# Nanobody substitutions against a Microbacterium SprT-like protein

The target is a SprT-like family protein from Microbacterium, possibly a single domain of it. The site combines a strand and nearby loops close to the N-terminus with a helix and its tail close to the C-terminus.

Target sequence: MSDADYDFPRDEVVWEAGFAKERQYAIEHGVDVYVFESIDALHRATGITTISAQSRAFPQPTANGVGAIILLAQPVTLSAIVHEVTHVGLFWARRTARRKQRAYGWLADHPEQIAELIGNLSAVIWHSLPEEIARE

Starting nanobody (VHH): QVQLQESGGGLVQPGGSLRLSCTASESISSFAYMGWYRQISGKERELVARIYSRTGYQDYSDSVKGRFTITRDNTKNTVYLQMNSLKRGDTAVYYCNALKKGLRGPLDIWGQGTQVTVSS

In silico complex, binder last:
Amino acid sequence: MSDADYDFPRDEVVWEAGFAKERQYAIEHGVDVYVFESIDALHRATGITTISAQSRAFPQPTANGVGAIILLAQPVTLSAIVHEVTHVGLFWARRTARRKQRAYGWLADHPEQIAELIGNLSAVIWHSLPEEIARE
Amino acid sequence: QVQLQESGGGLVQPGGSLRLSCTASESISSFAYMGWYRQISGKERELVARIYSRTGYQDYSDSVKGRFTITRDNTKNTVYLQMNSLKRGDTAVYYCNALKKGLRGPLDIWGQGTQVTVSS
Repeated sequence: MSDADYDFPRDEVVWEAGFAKERQYAIEHGVDVYVFESIDALHRATGITTISAQSRAFPQPTANGVGAIILLAQPVTLSAIVHEVTHVGLFWARRTARRKQRAYGWLADHPEQIAELIGNLSAVIWHSLPEEIARE
Repeated sequence: QVQLQESGGGLVQPGGSLRLSCTASESISSFAYMGWYRQISGKERELVARIYSRTGYQDYSDSVKGRFTITRDNTKNTVYLQMNSLKRGDTAVYYCNALKKGLRGPLDIWGQGTQVTVSS
């Protein structure tokens, strides 16, 4: 049993990486990314047969500073990455707004920070993928 | 176990140039990216430039765009930072950084740092 078990088996994970917090990129917390060998493998690991990817943003970062995980399946496209990163970014934005007691107005006032997060985190993930996983 | 060795730092006048080198103890193809961070006295480390192994994409901080260029030489396991038009605000310790592929958690590898001082 692993301390980094995010409640899914890793038997069919073919690639993974941890991306650290990068304040310059508006990346507030670390993000761990897992790529499964196929959509069927992702379904077996999660028990959810209606998804082609998944993101799980945590209410609080883990002890290692991880604030979200992203589960992808081969072939990995940039579109899938941007989709999942957008979920993470919107969750973190709503979380921050509630902590500051400014839920709706905060999102309207900070669109550039959200846009920077989505673009920069997606780019870091996309460019870090090995050739055999990335579908251009 | 992986070591990153920086060189090329020093003292230079404003407007001058320096070239930093970072040599890895193993093939740089084992990294997802390599790059340079700097720490200005009294501040947190900040990204300067990064180059990705698969795509060759080059990412620069806004403060150095157009002045600094990151390049790599896979045969020498070395990444370079060409720094032109240096300003006093570029004075910092520059650290080489790499991310290893396919590992759990943060896998940043850091060099010891090299001092760059821009002063008249």

Nanobody residues are numbered sequentially, not by an antibody scheme. Every structure and every effect on binding here is computed, and none is measured.

## The CDR loops against helix and strand

The first design combines Y52F in CDR2 with G102S and R104S in CDR3. According to the prediction, it binds about as well as the starting nanobody. Phe52 keeps the tyrosine's contact with target His127 and adds Val124, suggesting that the hydroxyl is dispensable. Ser102, like the glycine, only grazes the target. Ser104 gives up a salt bridge to target Glu16, but also removes a positive charge near target Arg10, and these effects may cancel. The starting design stays.

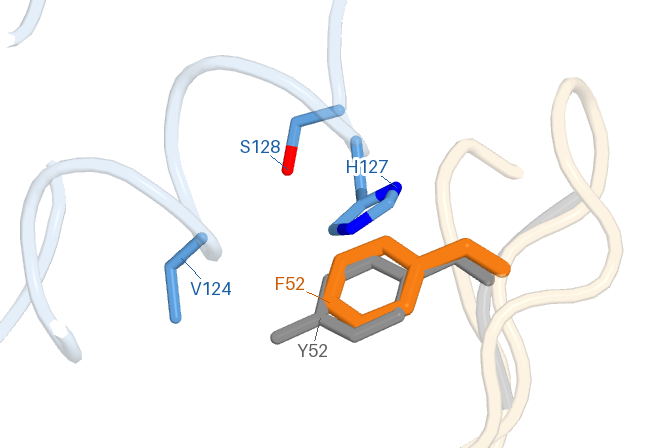
Y52F beside target Val124, His127 and Ser128, with the old side chain gray, the new one orange and target residues blue. These views use one predicted model apiece and draw its polar contacts as dashes; the description keeps to bonds found in a majority of the models.

Where R54I, Y57G and R104Q are made, predicted affinity drops sharply. No reliable pose emerges, so only the old contacts offer clues. Binder Arg54 hydrogen-bonds to the target backbone at Trp126 and Leu129 and pairs with Glu136, which an isoleucine side chain cannot do. Binder Tyr57's ring against target His127 and the charge of binder Arg104 also go, so the cause is not isolated.

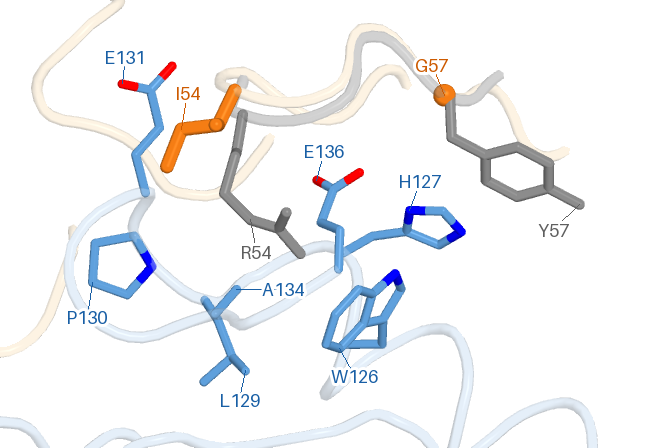
R54I and Y57G, laid onto the earlier pose, near target Trp126, His127, Leu129 and Glu136.

A32G in CDR1, with G102N and L103G in CDR3, yields a binder predicted to grip the target more firmly. Gly32 has less contact with target Ser128 than the alanine, Asn102 only brushes target Trp15, and Gly103 loses the leucine's backbone hydrogen bond to target Glu16. Meanwhile, binder Lys101 gains a backbone hydrogen bond to Trp15. The loop may settle differently, though the contacts do not clearly explain the gain. This becomes the best design so far.

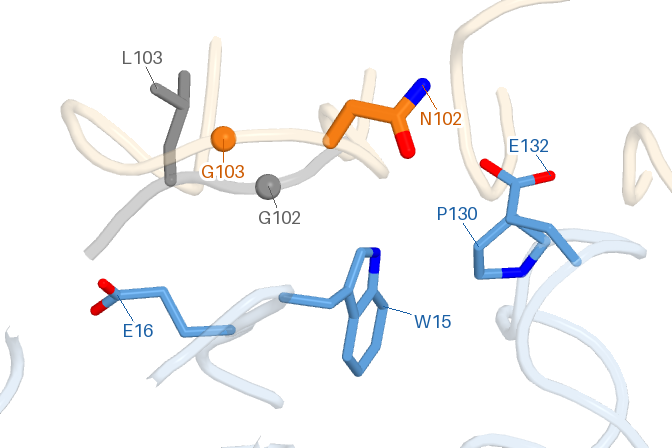
G102N and L103G near target Trp15, Glu16 and Pro130.

With Y52M, R104T and L107R, computed affinity falls far below the best design so far, and the pose is uncertain. Before the change, binder Tyr52 rests on target Val124 and His127, Arg104 on target Arg10, and Leu107 on target Ala17. Losing the ring or putting a charge against nonpolar Ala17 could each be costly.

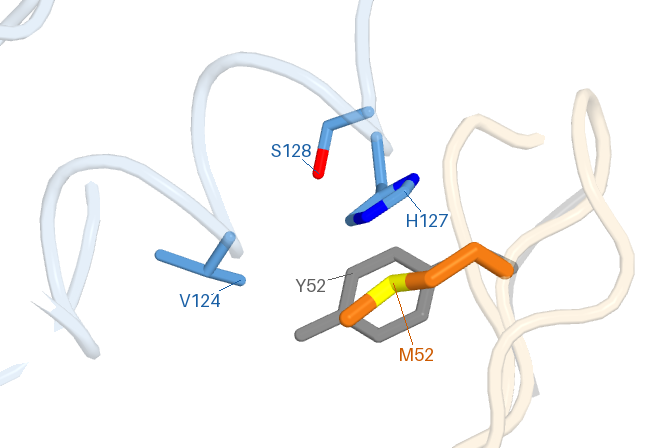
Y52M beside target Val124, His127 and Ser128.

For this binder, L99Y in CDR3 greatly hinders predicted binding. Leu99 nestles against target Ala17 and Phe19, whereas the tyrosine variant cannot be placed reliably. This lone substitution suggests that a larger, rigid side chain with a polar tip fits poorly here.

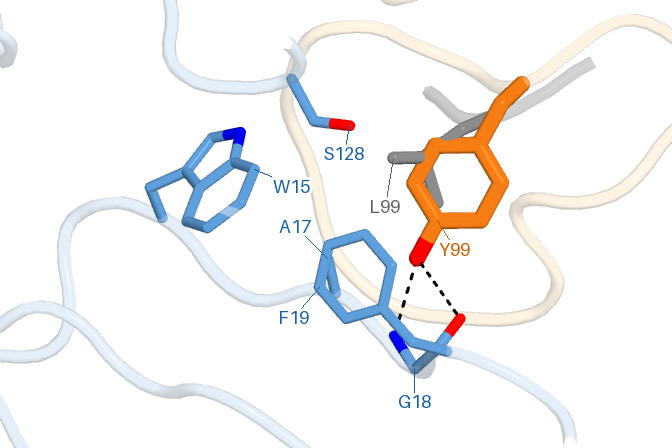
L99Y near target Trp15, Ala17, Phe19 and Ser128.

Together, R50G, R54Y and L107F greatly weaken modelled binding and leave no dependable pose. The binder loses the salt bridges from Arg50 to target Glu22 and from Arg54 to target Glu136, and a bulkier ring replaces Leu107 beside target Ala17. Any of these could contribute.

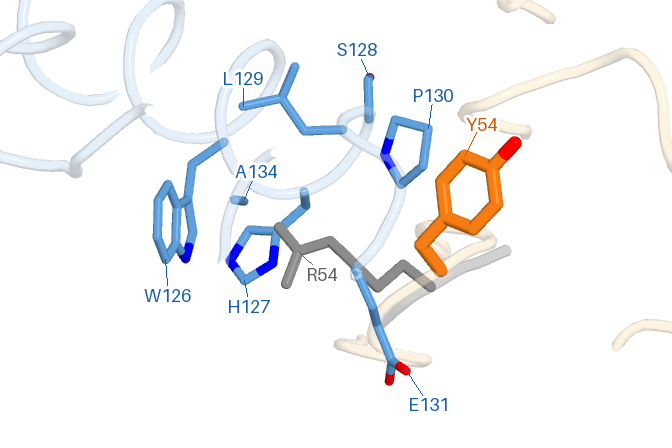
R54Y near target Trp126, Leu129, Glu131 and Ala134.

## CDR3 along the target strand

According to the prediction, the variant with K101Y and G105R binds better than the best design so far. Lys101 lies against target Trp15 and Pro130; Tyr101 instead leans on Leu129 and Pro130 and hydrogen-bonds to the target backbone at Ser128 and Leu129. Gly105 has no steady contact, while Arg105 forms a salt bridge with target Glu16, despite the like charge of nearby Arg10.

The pose shifts, bringing binder Arg104 onto target Val13 and Val14 and breaking the link between binder Arg50 and target Glu22. Either substitution could drive the gain, and both are carried forward.

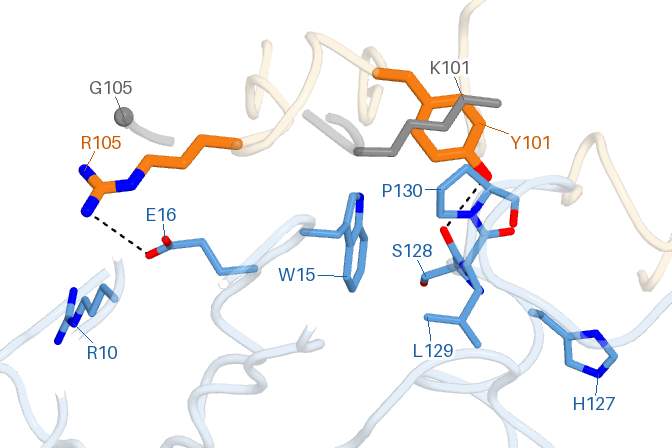
K101Y and G105R with target Arg10, Trp15, Glu16, Ser128, Leu129 and Pro130.

Where P106A is made, predicted affinity climbs. Pro106 sits against target Trp15 and Ala17. Ala106 keeps the Trp15 contact and forms a backbone-to-backbone hydrogen bond with target Glu16. Proline has no amide hydrogen to donate, so replacing it plausibly lets CDR3 pair with the strand. Binder Tyr101 also trades contact with target Leu129 for Trp15. This is now the best design so far.

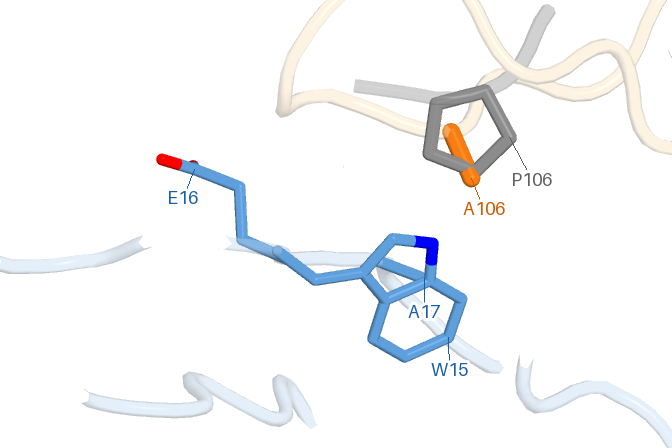
P106A beside target Trp15, Glu16 and Ala17.

## CDR2 and the target helix

Combining Y52T, R54L and L99S yields a binder predicted to grip far less firmly, with no trustworthy pose. Binder Leu99 now only skims target Ser128. The loss more likely reflects removing Tyr52's ring from target His127 and Ser128, or Arg54's polar bonds, although a structural role for Leu99 remains possible.

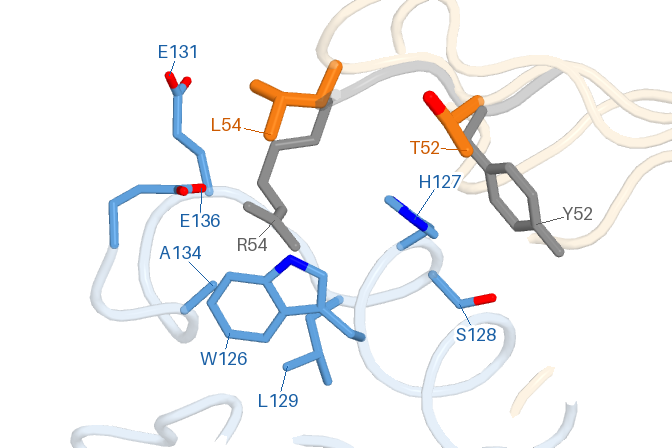
R54L and Y52T, laid onto the earlier pose, near target Trp126, His127, Ser128 and Glu136.

With R54N and R105L, computed affinity falls steeply. Asn54 still hydrogen-bonds to the target backbone at Leu129, but loses the arginine's bonds to Trp126 and Glu136. Leu105 touches target Glu16 without pairing with its charge. Binder Asp59 also loses its hold on target Tyr25. The missing salt bridges are a plausible cause, though their separate costs are unknown.

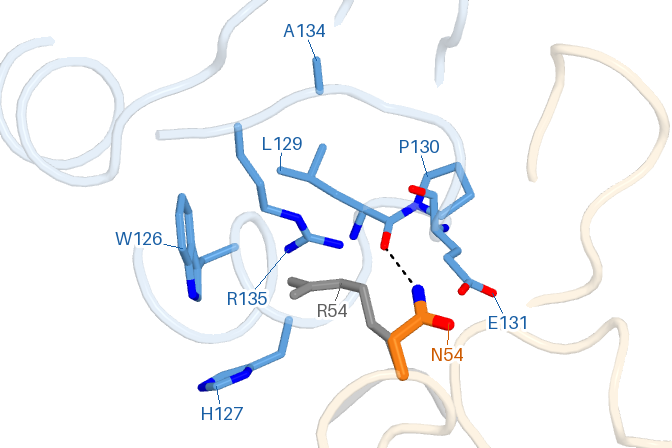
R54N near target Trp126, Leu129, Pro130 and Glu131.

For this binder, R50Y with Y101H strongly hinders predicted binding. Arg50 is hardly in contact, whereas Tyr50 hydrogen-bonds to target Arg23. His101 preserves the tyrosine's contacts and adds a hydrogen bond to target Trp15. The damage may lie at the target's loop, where binder Tyr37 loses its hydrogen bond to Glu22, and binder Leu47 and Asp59 lose interactions with Tyr25.

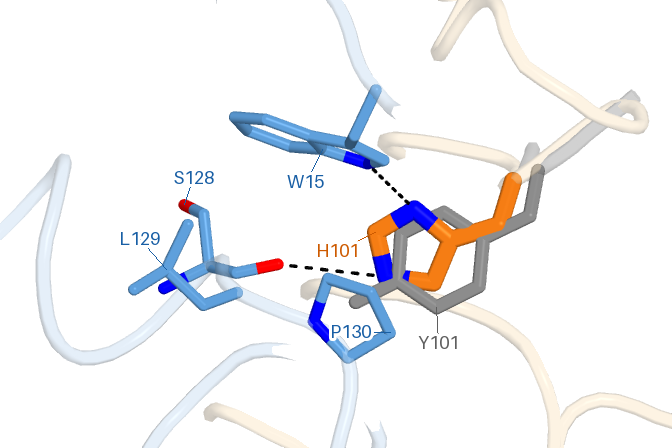
Y101H with target Trp15, Ser128, Leu129 and Pro130.

Y57L leaves modelled binding essentially unchanged. Leucine covers target His127 as the tyrosine does, suggesting that this contact needs no aromatic ring. The loss of contacts from binder Tyr52 to target Ser128 and from binder Asp59 to target Tyr25 has little apparent cost. Tyr57 stays.

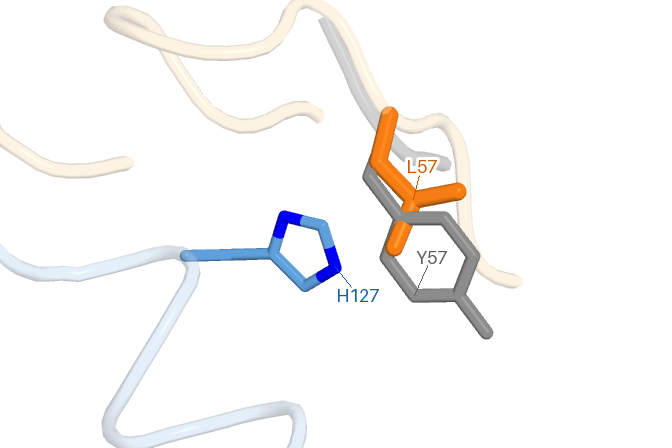
Y57L against target His127.

## Across the helix and strand

According to the prediction, the variant with Y57W, L99V and A106V binds far worse than the best design so far. Trp57 still meets target His127, and Val99 has no steady contact. Val106 touches target Ala17 and Gly18 but loses the alanine's backbone bond to Glu16, perhaps because a branched side chain sits poorly along the strand. Binder framework residues Tyr37 and Leu47 lose their hydrogen bonds to target Glu22 and Gln24, even as binder Arg50 regains its salt bridge.

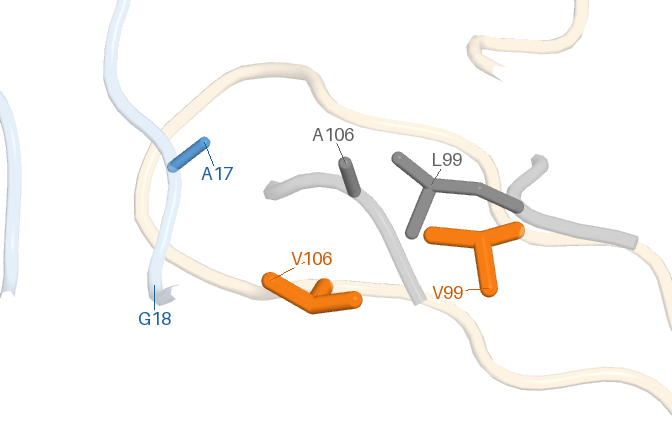
A106V and L99V near target Ala17 and Gly18, with the old binder laid onto the new pose.

Where Y52L is made, predicted affinity plunges and no reliable pose remains. Tyr52 lies against target His127 and Ser128. Since phenylalanine was tolerated earlier, and the designs with methionine or threonine fared badly, this lone substitution suggests a need for a flat aromatic ring.

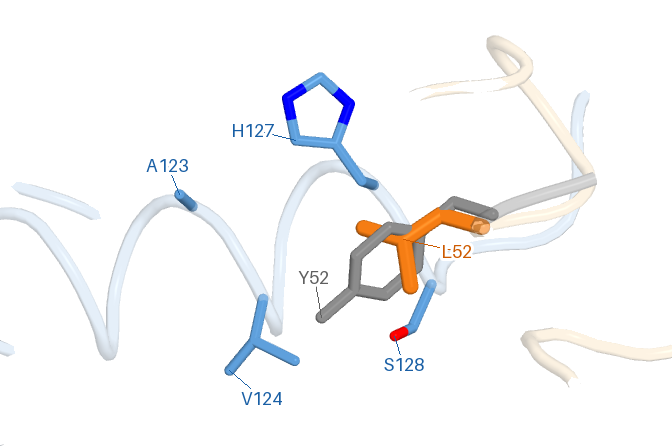
Y52L near target Ala123, Val124, His127 and Ser128.

G32A, Y57F and R105N yield a binder predicted to grip much less firmly. Ala32 restores contact with target Ser128, and Phe57 stays on target His127. Asn105 touches target Glu16 but, like leucine earlier, cannot form the salt bridge. Binder Arg104 loses target Val14 and sits near the like charge of Arg10, while binder Ala106 leaves target Trp15. A loosened CDR3 is a plausible explanation.

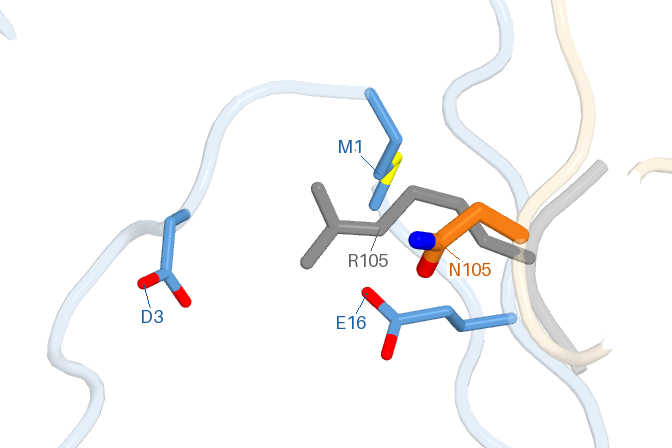
R105N near target Met1, Asp3 and Glu16.

With T55I, Y57F and Y101T, computed affinity falls sharply. The pose shifts, and although Phe57 remains on target His127, Ile55 loses the threonine's hydrogen bond and contact with that residue. Thr101 keeps target Trp15 but no longer reaches Pro130 or the Ser128 backbone. Either loss could matter.

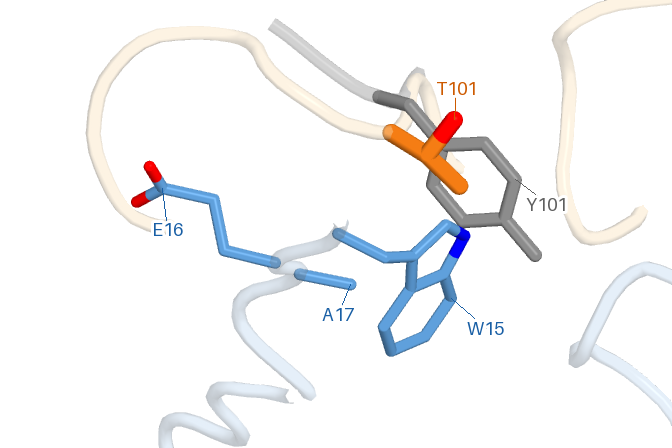
Y101T near target Trp15, Glu16 and Ala17, with the old binder laid onto the new pose.

## The assembled interface

The best design overall carries A32G, K101Y, G102N, L103G, G105R and P106A. It is predicted to bind far better than the starting nanobody, with a confidently modelled interface.

Final sequence: QVQLQESGGGLVQPGGSLRLSCTASESISSFGYMGWYRQISGKERELVARIYSRTGYQDYSDSVKGRFTITRDNTKNTVYLQMNSLKRGDTAVYYCNALKYNGRRALDIWGQGTQVTVSS

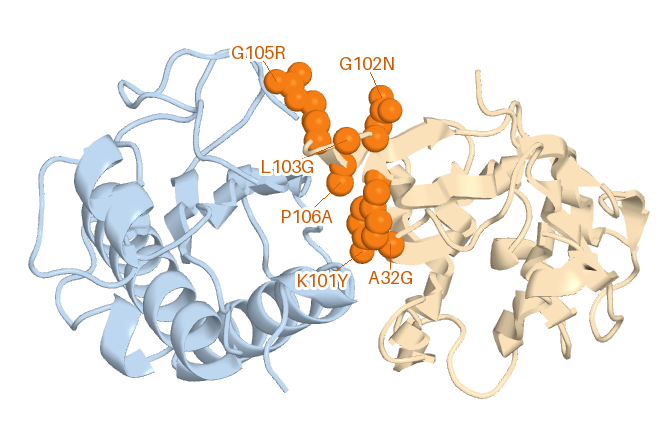
The final complex, with the target pale blue, the binder pale orange and side chains that differ from the start as orange spheres.

## What this target wants from a binder

At the helix, the predictions favor an aromatic ring at binder position 52 against target His127, supported by a hydrogen-bonding Thr55 and by tyrosine or leucine at 57. They also favor Arg54, which spans the target backbone at Trp126 and Leu129 and the charge of Glu136. Every design replacing it fares much worse, though always alongside other substitutions.

At the strand, they favor binder Tyr101 bridging target Trp15 and Pro130, Arg105 paired with target Glu16, and a small residue at 106 with a free backbone amide. Binder Arg104 also engages Glu16 in the final pose, although its replacement is tolerated in an early design. Binder Tyr37, Leu47 and Asp59 hold the target's Glu22–Tyr25 loop, and appear more worth preserving than the salt bridge from binder Arg50.

The clearest choices to avoid are leucine at binder position 52, tyrosine at 99 and proline at 106. More tentatively, the predictions disfavor neutralizing 54 or 105, and gaining new contacts at the expense of the framework's hold on the loop.